The starting design was a helical minibinder of 94 residues, modelled against a eukaryotic peptidyl-prolyl cis-trans isomerase. It sat with its fifth helix and the following loop across the target's strands and loops, while its first and sixth helices touched the edges of the site.

Target sequence: MSEVRASHLLVKHQGSRRPASWRDPEGAVITKRSKAAALDELEAYREQIESGAVTFADLAAKVSDCSSAKHGGDLGFFGPGKMQKAFEDGAFALQVGEMSGVIDSDSGVHIILRTA

Starting binder sequence: MIKVARMMVKAFMNGKSFADLLKDPDFVKELEKMEEKDAEELIKKMMRIFELAKKSEENMEKLMSFLGQLEVIEGDEIVESFVNFLLKEFLKNQ

This is the structural model for those sequences.
Amino acid sequence: MSEVRASHLLVKHQGSRRPASWRDPEGAVITKRSKAAALDELEAYREQIESGAVTFADLAAKVSDCSSAKHGGDLGFFGPGKMQKAFEDGAFALQVGEMSGVIDSDSGVHIILRTA
Amino acid sequence: MIKVARMMVKAFMNGKSFADLLKDPDFVKELEKMEEKDAEELIKKMMRIFELAKKSEENMEKLMSFLGQLEVIEGDEIVESFVNFLLKEFLKNQ
């Protein structure tokens, strides 16, 4: 197996390597958001998805700090050696259709959904 | 190289020209950190990628995936291989 396809929902915080996003282009909110607050937000999002209140894609489109939000968090296919280690390990450990726990990377905190 | 590539893709998606980007002091600062040869090659490849993306919905979707992936990639050294791969794929779809 050389590639997976995955979506992610990213919540950035003041420690993120690029503390700005399409939702917060100047970083006014992100630069003041602690990592603990980002984790709290992410957990709340995960609970909403797990309960069935919203789909992963719909929620990522509304709240994710990654430009992939425009396509429900979809990152397309990627192989090993490309992504940050924590993200890669999280994505490759999933079965198709499975959602990860919390993934902590230099970009922020994520949940990942493997789609292929 | 990541920041330059990201800024170029975002400008393209927002309808901004390369000339508009050169007015952004943050873009110029990031560009000046690169070796001149590498910067010239990156810019040339990216501009070709954008032109090809305008002509194909499939290419545009791949470019948007690339922008998302830039948020998560390990480091600068991988950007050139992604750009080369993307350009090669786009040229095959001509």

At the centre, binder Glu71 formed salt bridges with target Lys12 and Arg18, and binder Val72 rested against target Met83 and Phe87. The binder's backbone from Leu70 to Glu74 hydrogen-bonded to target Arg17, Lys82, Gln84 and Ser107.

All structures and changes in binding described here were computed, and none was checked by experiment. Each trial made one or more replacements in the parent, meaning the best binder up to that point, and was compared with it.

## Trial 1: Ile78Gln

Ile78Gln made predicted binding much stronger. This position in the binder's sixth helix lay against target Lys82 both before and after, so the contacts alone did not explain the gain. A polar amide may be a better neighbour for a charged lysine than a branched hydrocarbon is. Gln78 was carried forward.

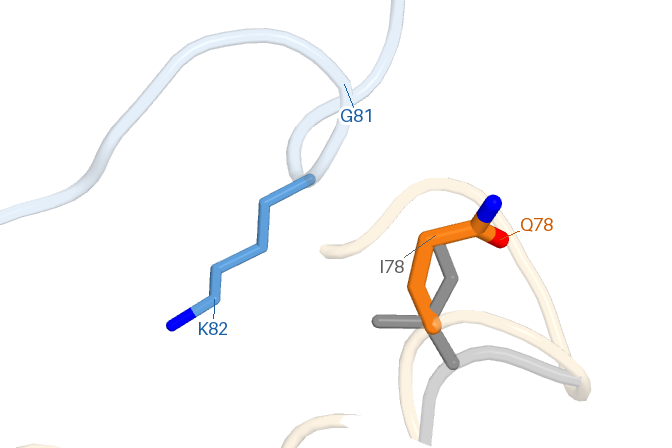
Ile78Gln beside target Gly81 and Lys82, with the old side chain in gray, the new one in orange and target residues in blue. Here and below, any dashes link polar atoms that lie close in one sampled model; the text follows the consensus of the predictions, so the two can differ.

## Trial 2: Gln69Lys

With Gln69Lys, computed binding stayed about level. In the fifth helix, lysine kept the glutamine's hydrogen bonds to the backbone of target Leu75 and Phe77 and its contact with target Met83, but no longer packed against Leu75. Contacts appeared elsewhere, including a hydrogen bond from binder Ser81 to target Lys82, without a net benefit. The parent kept Gln69.

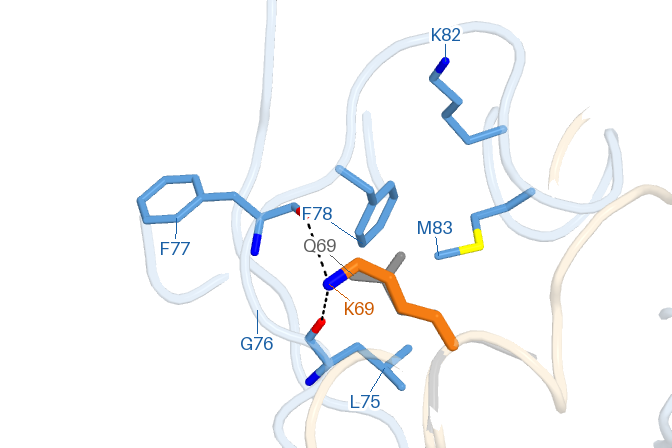
Gln69Lys with target Leu75, Phe77, Lys82 and Met83.

## Trial 3: Leu67Gln

Leu67Gln left predicted binding essentially unchanged. Either side chain reached from the fifth helix to target Ser67, although binder Met64 lost touch with target His71 in the variant. The small, polar serine seemed to accept an amide as readily as a hydrocarbon. The replacement was not adopted.

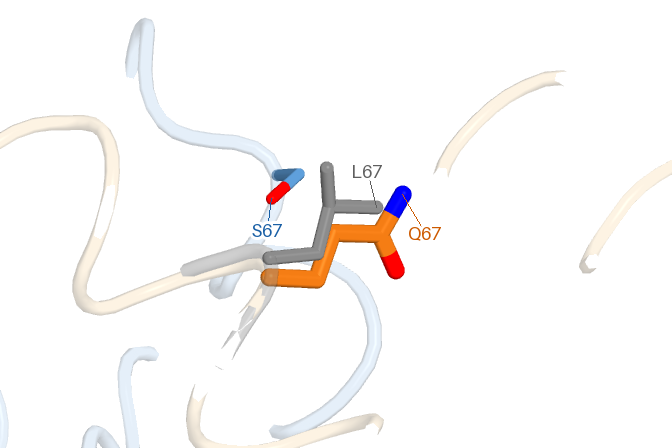
Leu67Gln next to target Ser67.

## Trial 4: Val72Glu

With Val72Glu, computed binding went down sharply. The valine, at the end of the fifth helix, had nestled against target Met83 and Phe87 while its backbone bonded to target Gln84. The variant could not be placed reliably, so its contacts were unknown. A likely cause was the cost of pushing a charge into a hydrophobic patch, and Val72 stayed.

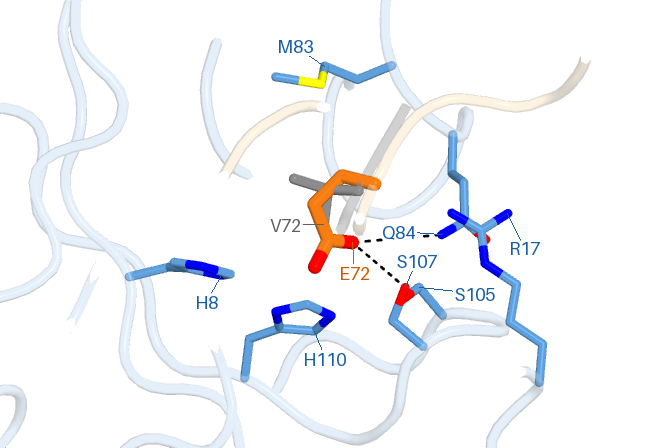
Val72Glu among target His8, Met83, Gln84 and His110.

## Trial 5: Ser65Gln and Leu67Tyr

Together, Ser65Gln and Leu67Tyr gave stronger predicted binding. In the fifth helix, binder Ser65 had only grazed target Leu75, whereas the longer glutamine lay against target Leu75 and Gly76. Tyrosine took over the leucine's contact with target Ser67, and binder Met64 lost its contact with target His71. The larger side chains may have covered the surface more fully, but neither was tested alone, so the credit belonged to the pair. Both entered the parent.

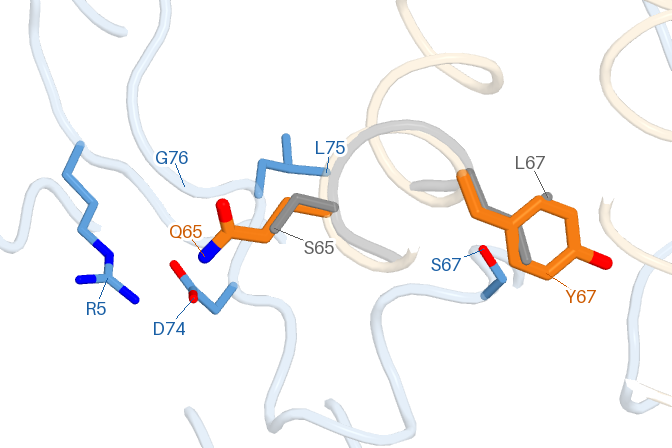
Ser65Gln and Leu67Tyr with target Ser67, Asp74, Leu75 and Gly76.

## Trial 6: Glu71Leu

Glu71Leu weakened predicted binding greatly. Besides pairing with target Lys12 and Arg18, this fifth-helix glutamate had lain against target Leu10 and Cys66. No dependable arrangement of the complex emerged with leucine. It could supply hydrocarbon surface but no negative charge, which probably left the target's basic residues without a partner. Glu71 was retained.

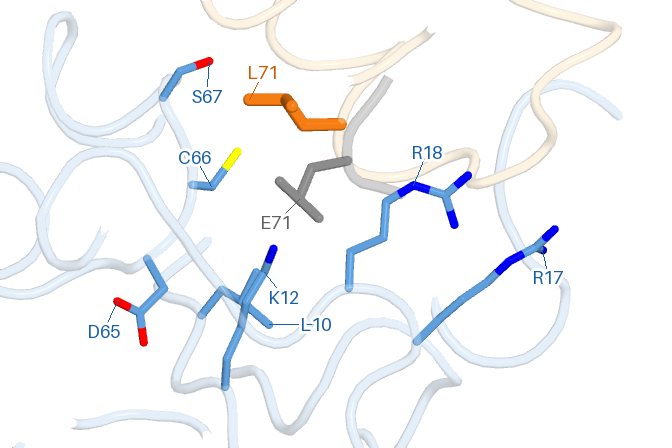
Glu71Leu amid target Leu10, Lys12, Arg17, Arg18 and Cys66.

## Trial 7: Ile73Glu

After Ile73Glu, computed binding fell a long way. This loop residue kept its backbone hydrogen bond to target Arg17. Elsewhere, binder Glu61 came near the like-charged target Asp74, binder Gln65 bonded to that aspartate, and binder Met64 regained target His71. These mixed changes did not readily explain so large a loss. Perhaps a carboxylate was costly to shield from water here, or disturbed the loop. The parent kept Ile73.

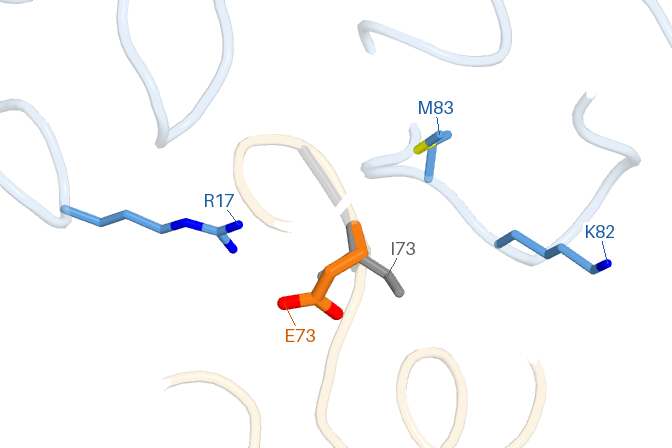
Ile73Glu near target Arg17, Lys82 and Met83.

## Trial 8: Ile2Glu and Val72Gln

When Ile2Glu and Val72Gln were combined, predicted binding was far weaker. Ile2, in the binder's first helix, had only brushed target Arg17, while binder Val72 had sat against target Met83 and Phe87. The variant had no trustworthy placement. Given trial 4, a polar residue at position 72 was the likelier cause, though the two effects could not be separated. Neither replacement was kept.

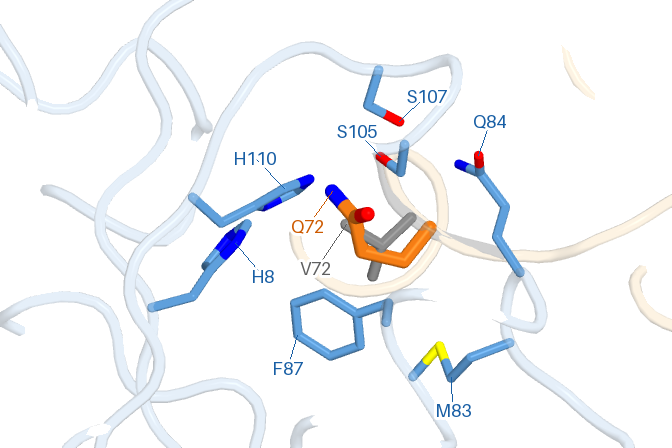
Val72Gln with target Met83, Gln84, Phe87 and His110.

## Trial 9: Phe82Pro

Phe82Pro lowered computed binding. The phenylalanine in the binder's sixth helix had leaned on target Lys82. Proline made no lasting contact, and binder Gln78 also came away from that lysine, while binder Glu61, Met64 and Gln65 gained the same contacts as in trial 7. Proline lacks the backbone amide hydrogen that a helix uses, so it may have distorted this segment. It was discarded.

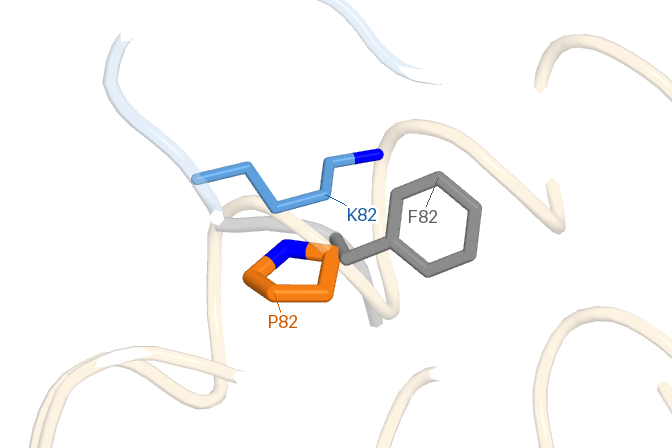
Binder replacement Phe82Pro beside target Lys82.

## Trial 10: Phe82Ala

Phe82Ala raised computed binding. Alanine scarcely reached target Lys82, but binder Gln78 kept its contact there, binder Met64 met target His71, and binder Gln65 hydrogen-bonded to target Asp74. The latter two contacts had also appeared with proline, so they were unlikely to be the whole explanation. The comparison suggested that the aromatic ring was dispensable and a sound helix, which alanine favors, mattered more. This variant became the parent.

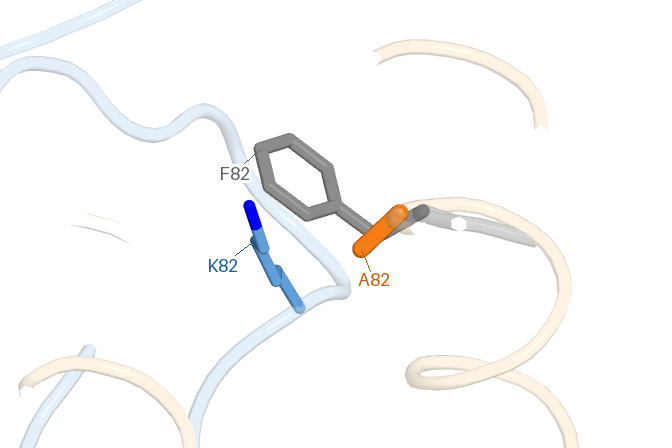
Binder replacement Phe82Ala beside target Lys82.

## Trial 11: Glu74Met

Glu74Met made little difference to predicted binding. The side chain of this loop residue traded contact with target Gln84 for target Gly81 and Met83, while the main-chain hydrogen bond to target Lys82 persisted. That bond may have mattered more than the side chain's charge. The parent kept Glu74.

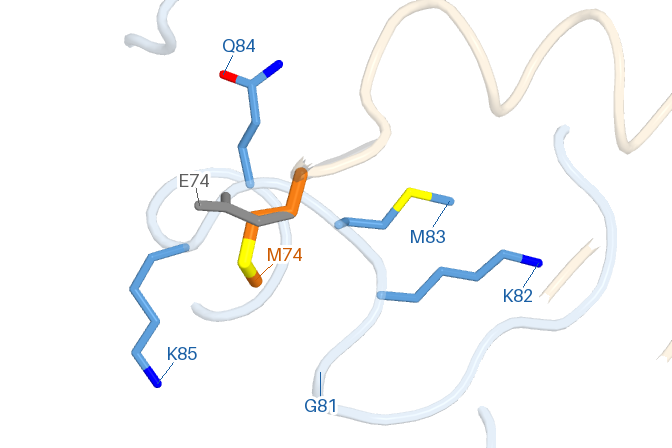
Glu74Met along target Gly81, Lys82, Met83 and Gln84.

## Trial 12: Met13Leu

With Met13Leu, computed binding held steady. Neither residue made a consistent contact with the target from this position in the first helix, and exchanging one hydrophobic side chain for another presumably left the fold intact. The replacement was not carried forward.

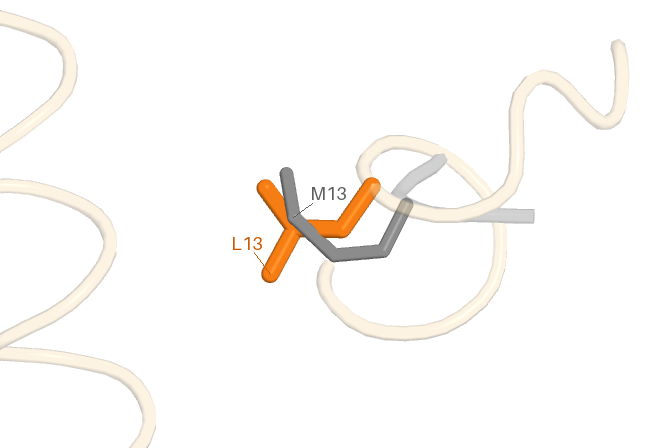
Met13Leu, with no target residue near enough to be drawn.

## Trial 13: Glu74His

For Glu74His, predicted binding was about the same as the parent's. Histidine touched target Met83 in place of Gln84 and preserved the main-chain bond to target Lys82. Acidic, hydrophobic and aromatic side chains had now performed alike, supporting a mainly backbone role for this loop position. Glu74 again stayed.

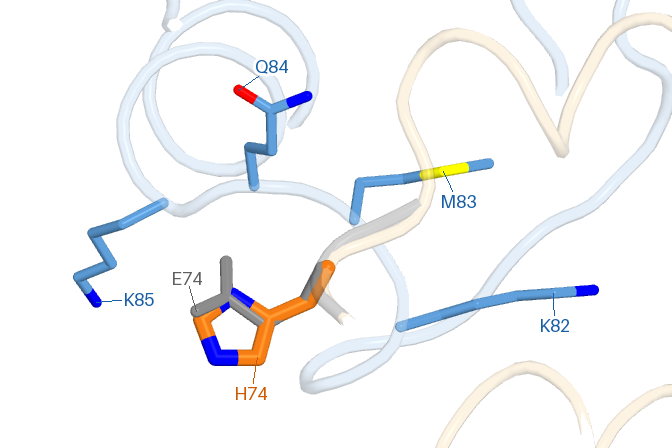
Glu74His alongside target Lys82, Met83, Gln84 and Lys85.

## Trial 14: Gln65Asp

Gln65Asp produced no clear shift in computed binding. Aspartate still lay against target Leu75 and Gly76, but it gave up the hydrogen bond to target Asp74 and put a negative charge beside it. The tolerance suggested that this bond contributed little, possibly because water competed for it and also screened the repulsion. Gln65 remained in the parent.

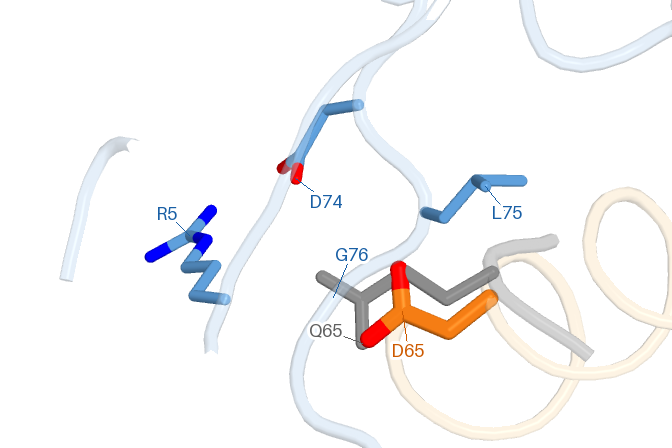
Gln65Asp facing target Arg5, Asp74, Leu75 and Gly76.

## Trial 15: Gln69His

Gln69His made predicted binding weaker. Histidine kept hydrogen bonds to target Lys82 and the backbone of target Leu75, but lost the one to the backbone of target Phe77. Binder Gln65 also let go of target Asp74 and Leu75, as did binder Met64 of target His71. Glutamine and lysine had each reached both backbone sites, so the stiffer ring probably fitted this strand less well. Gln69 was kept.

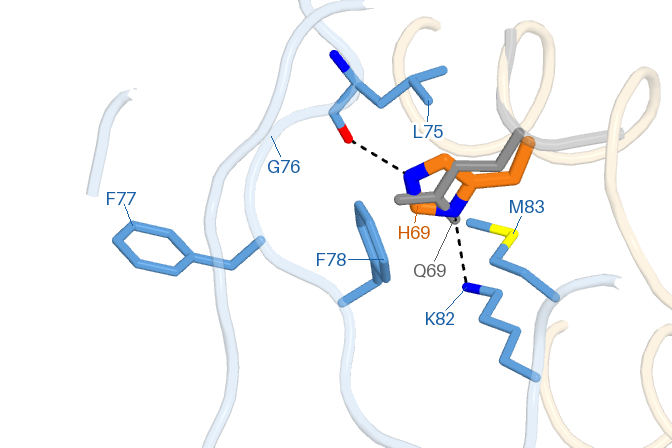
Gln69His with target Leu75, Phe77, Lys82 and Met83.

## Trial 16: Met64Leu

Met64Leu left computed binding roughly where it was. From the fifth helix, leucine rested on target His71 just as methionine had, suggesting that either medium-sized hydrophobic side chain could serve. The parent was unchanged.

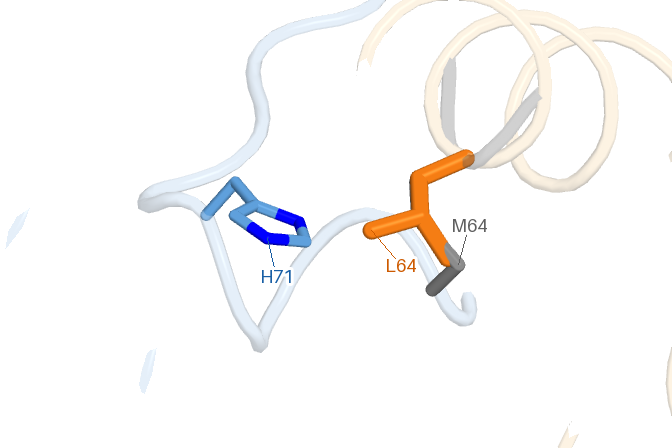
Met64Leu next to target His71.

## The best design and what the target favors

The best design was the variant from trial 10, carrying Ser65Gln, Leu67Tyr, Ile78Gln and Phe82Ala. Its predicted binding was much stronger than the starting design's, and its interface was modelled with confidence.

Final binder sequence: MIKVARMMVKAFMNGKSFADLLKDPDFVKELEKMEEKDAEELIKKMMRIFELAKKSEENMEKLMQFYGQLEVIEGDEQVESAVNFLLKEFLKNQ

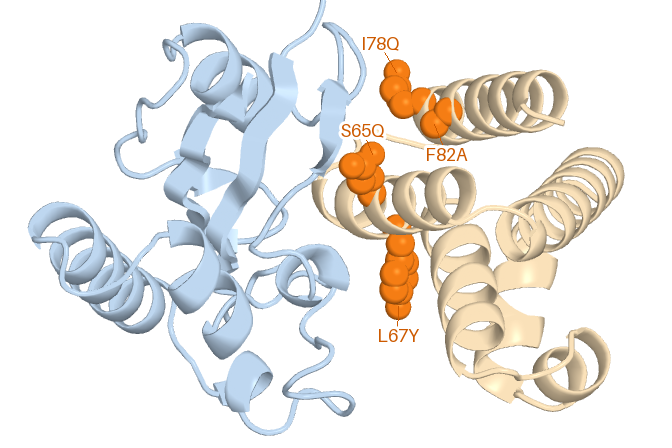
The whole final complex, with the target in pale blue, the binder in pale orange and side chains that differ from the start as orange spheres.

The predictions favored an interface carried by binder positions 69 to 74. Position 71 suited an acidic side chain facing target Lys12 and Arg18, and position 72 a compact hydrophobic one against target Met83 and Phe87. Isoleucine was strongly preferred to glutamate at 73, and position 69 suited a long, flexible hydrogen-bond donor able to reach the backbone of target Leu75 and Phe77.

Around that core, the predictions favored glutamine at binder position 78, alanine at 82, and Gln65 paired with Tyr67, while positions 13, 64 and 74 tolerated the alternatives tried. They argued against removing the charge at 71, placing an acid at 72 or 73, putting histidine at 69, or introducing proline at 82 in the sixth helix.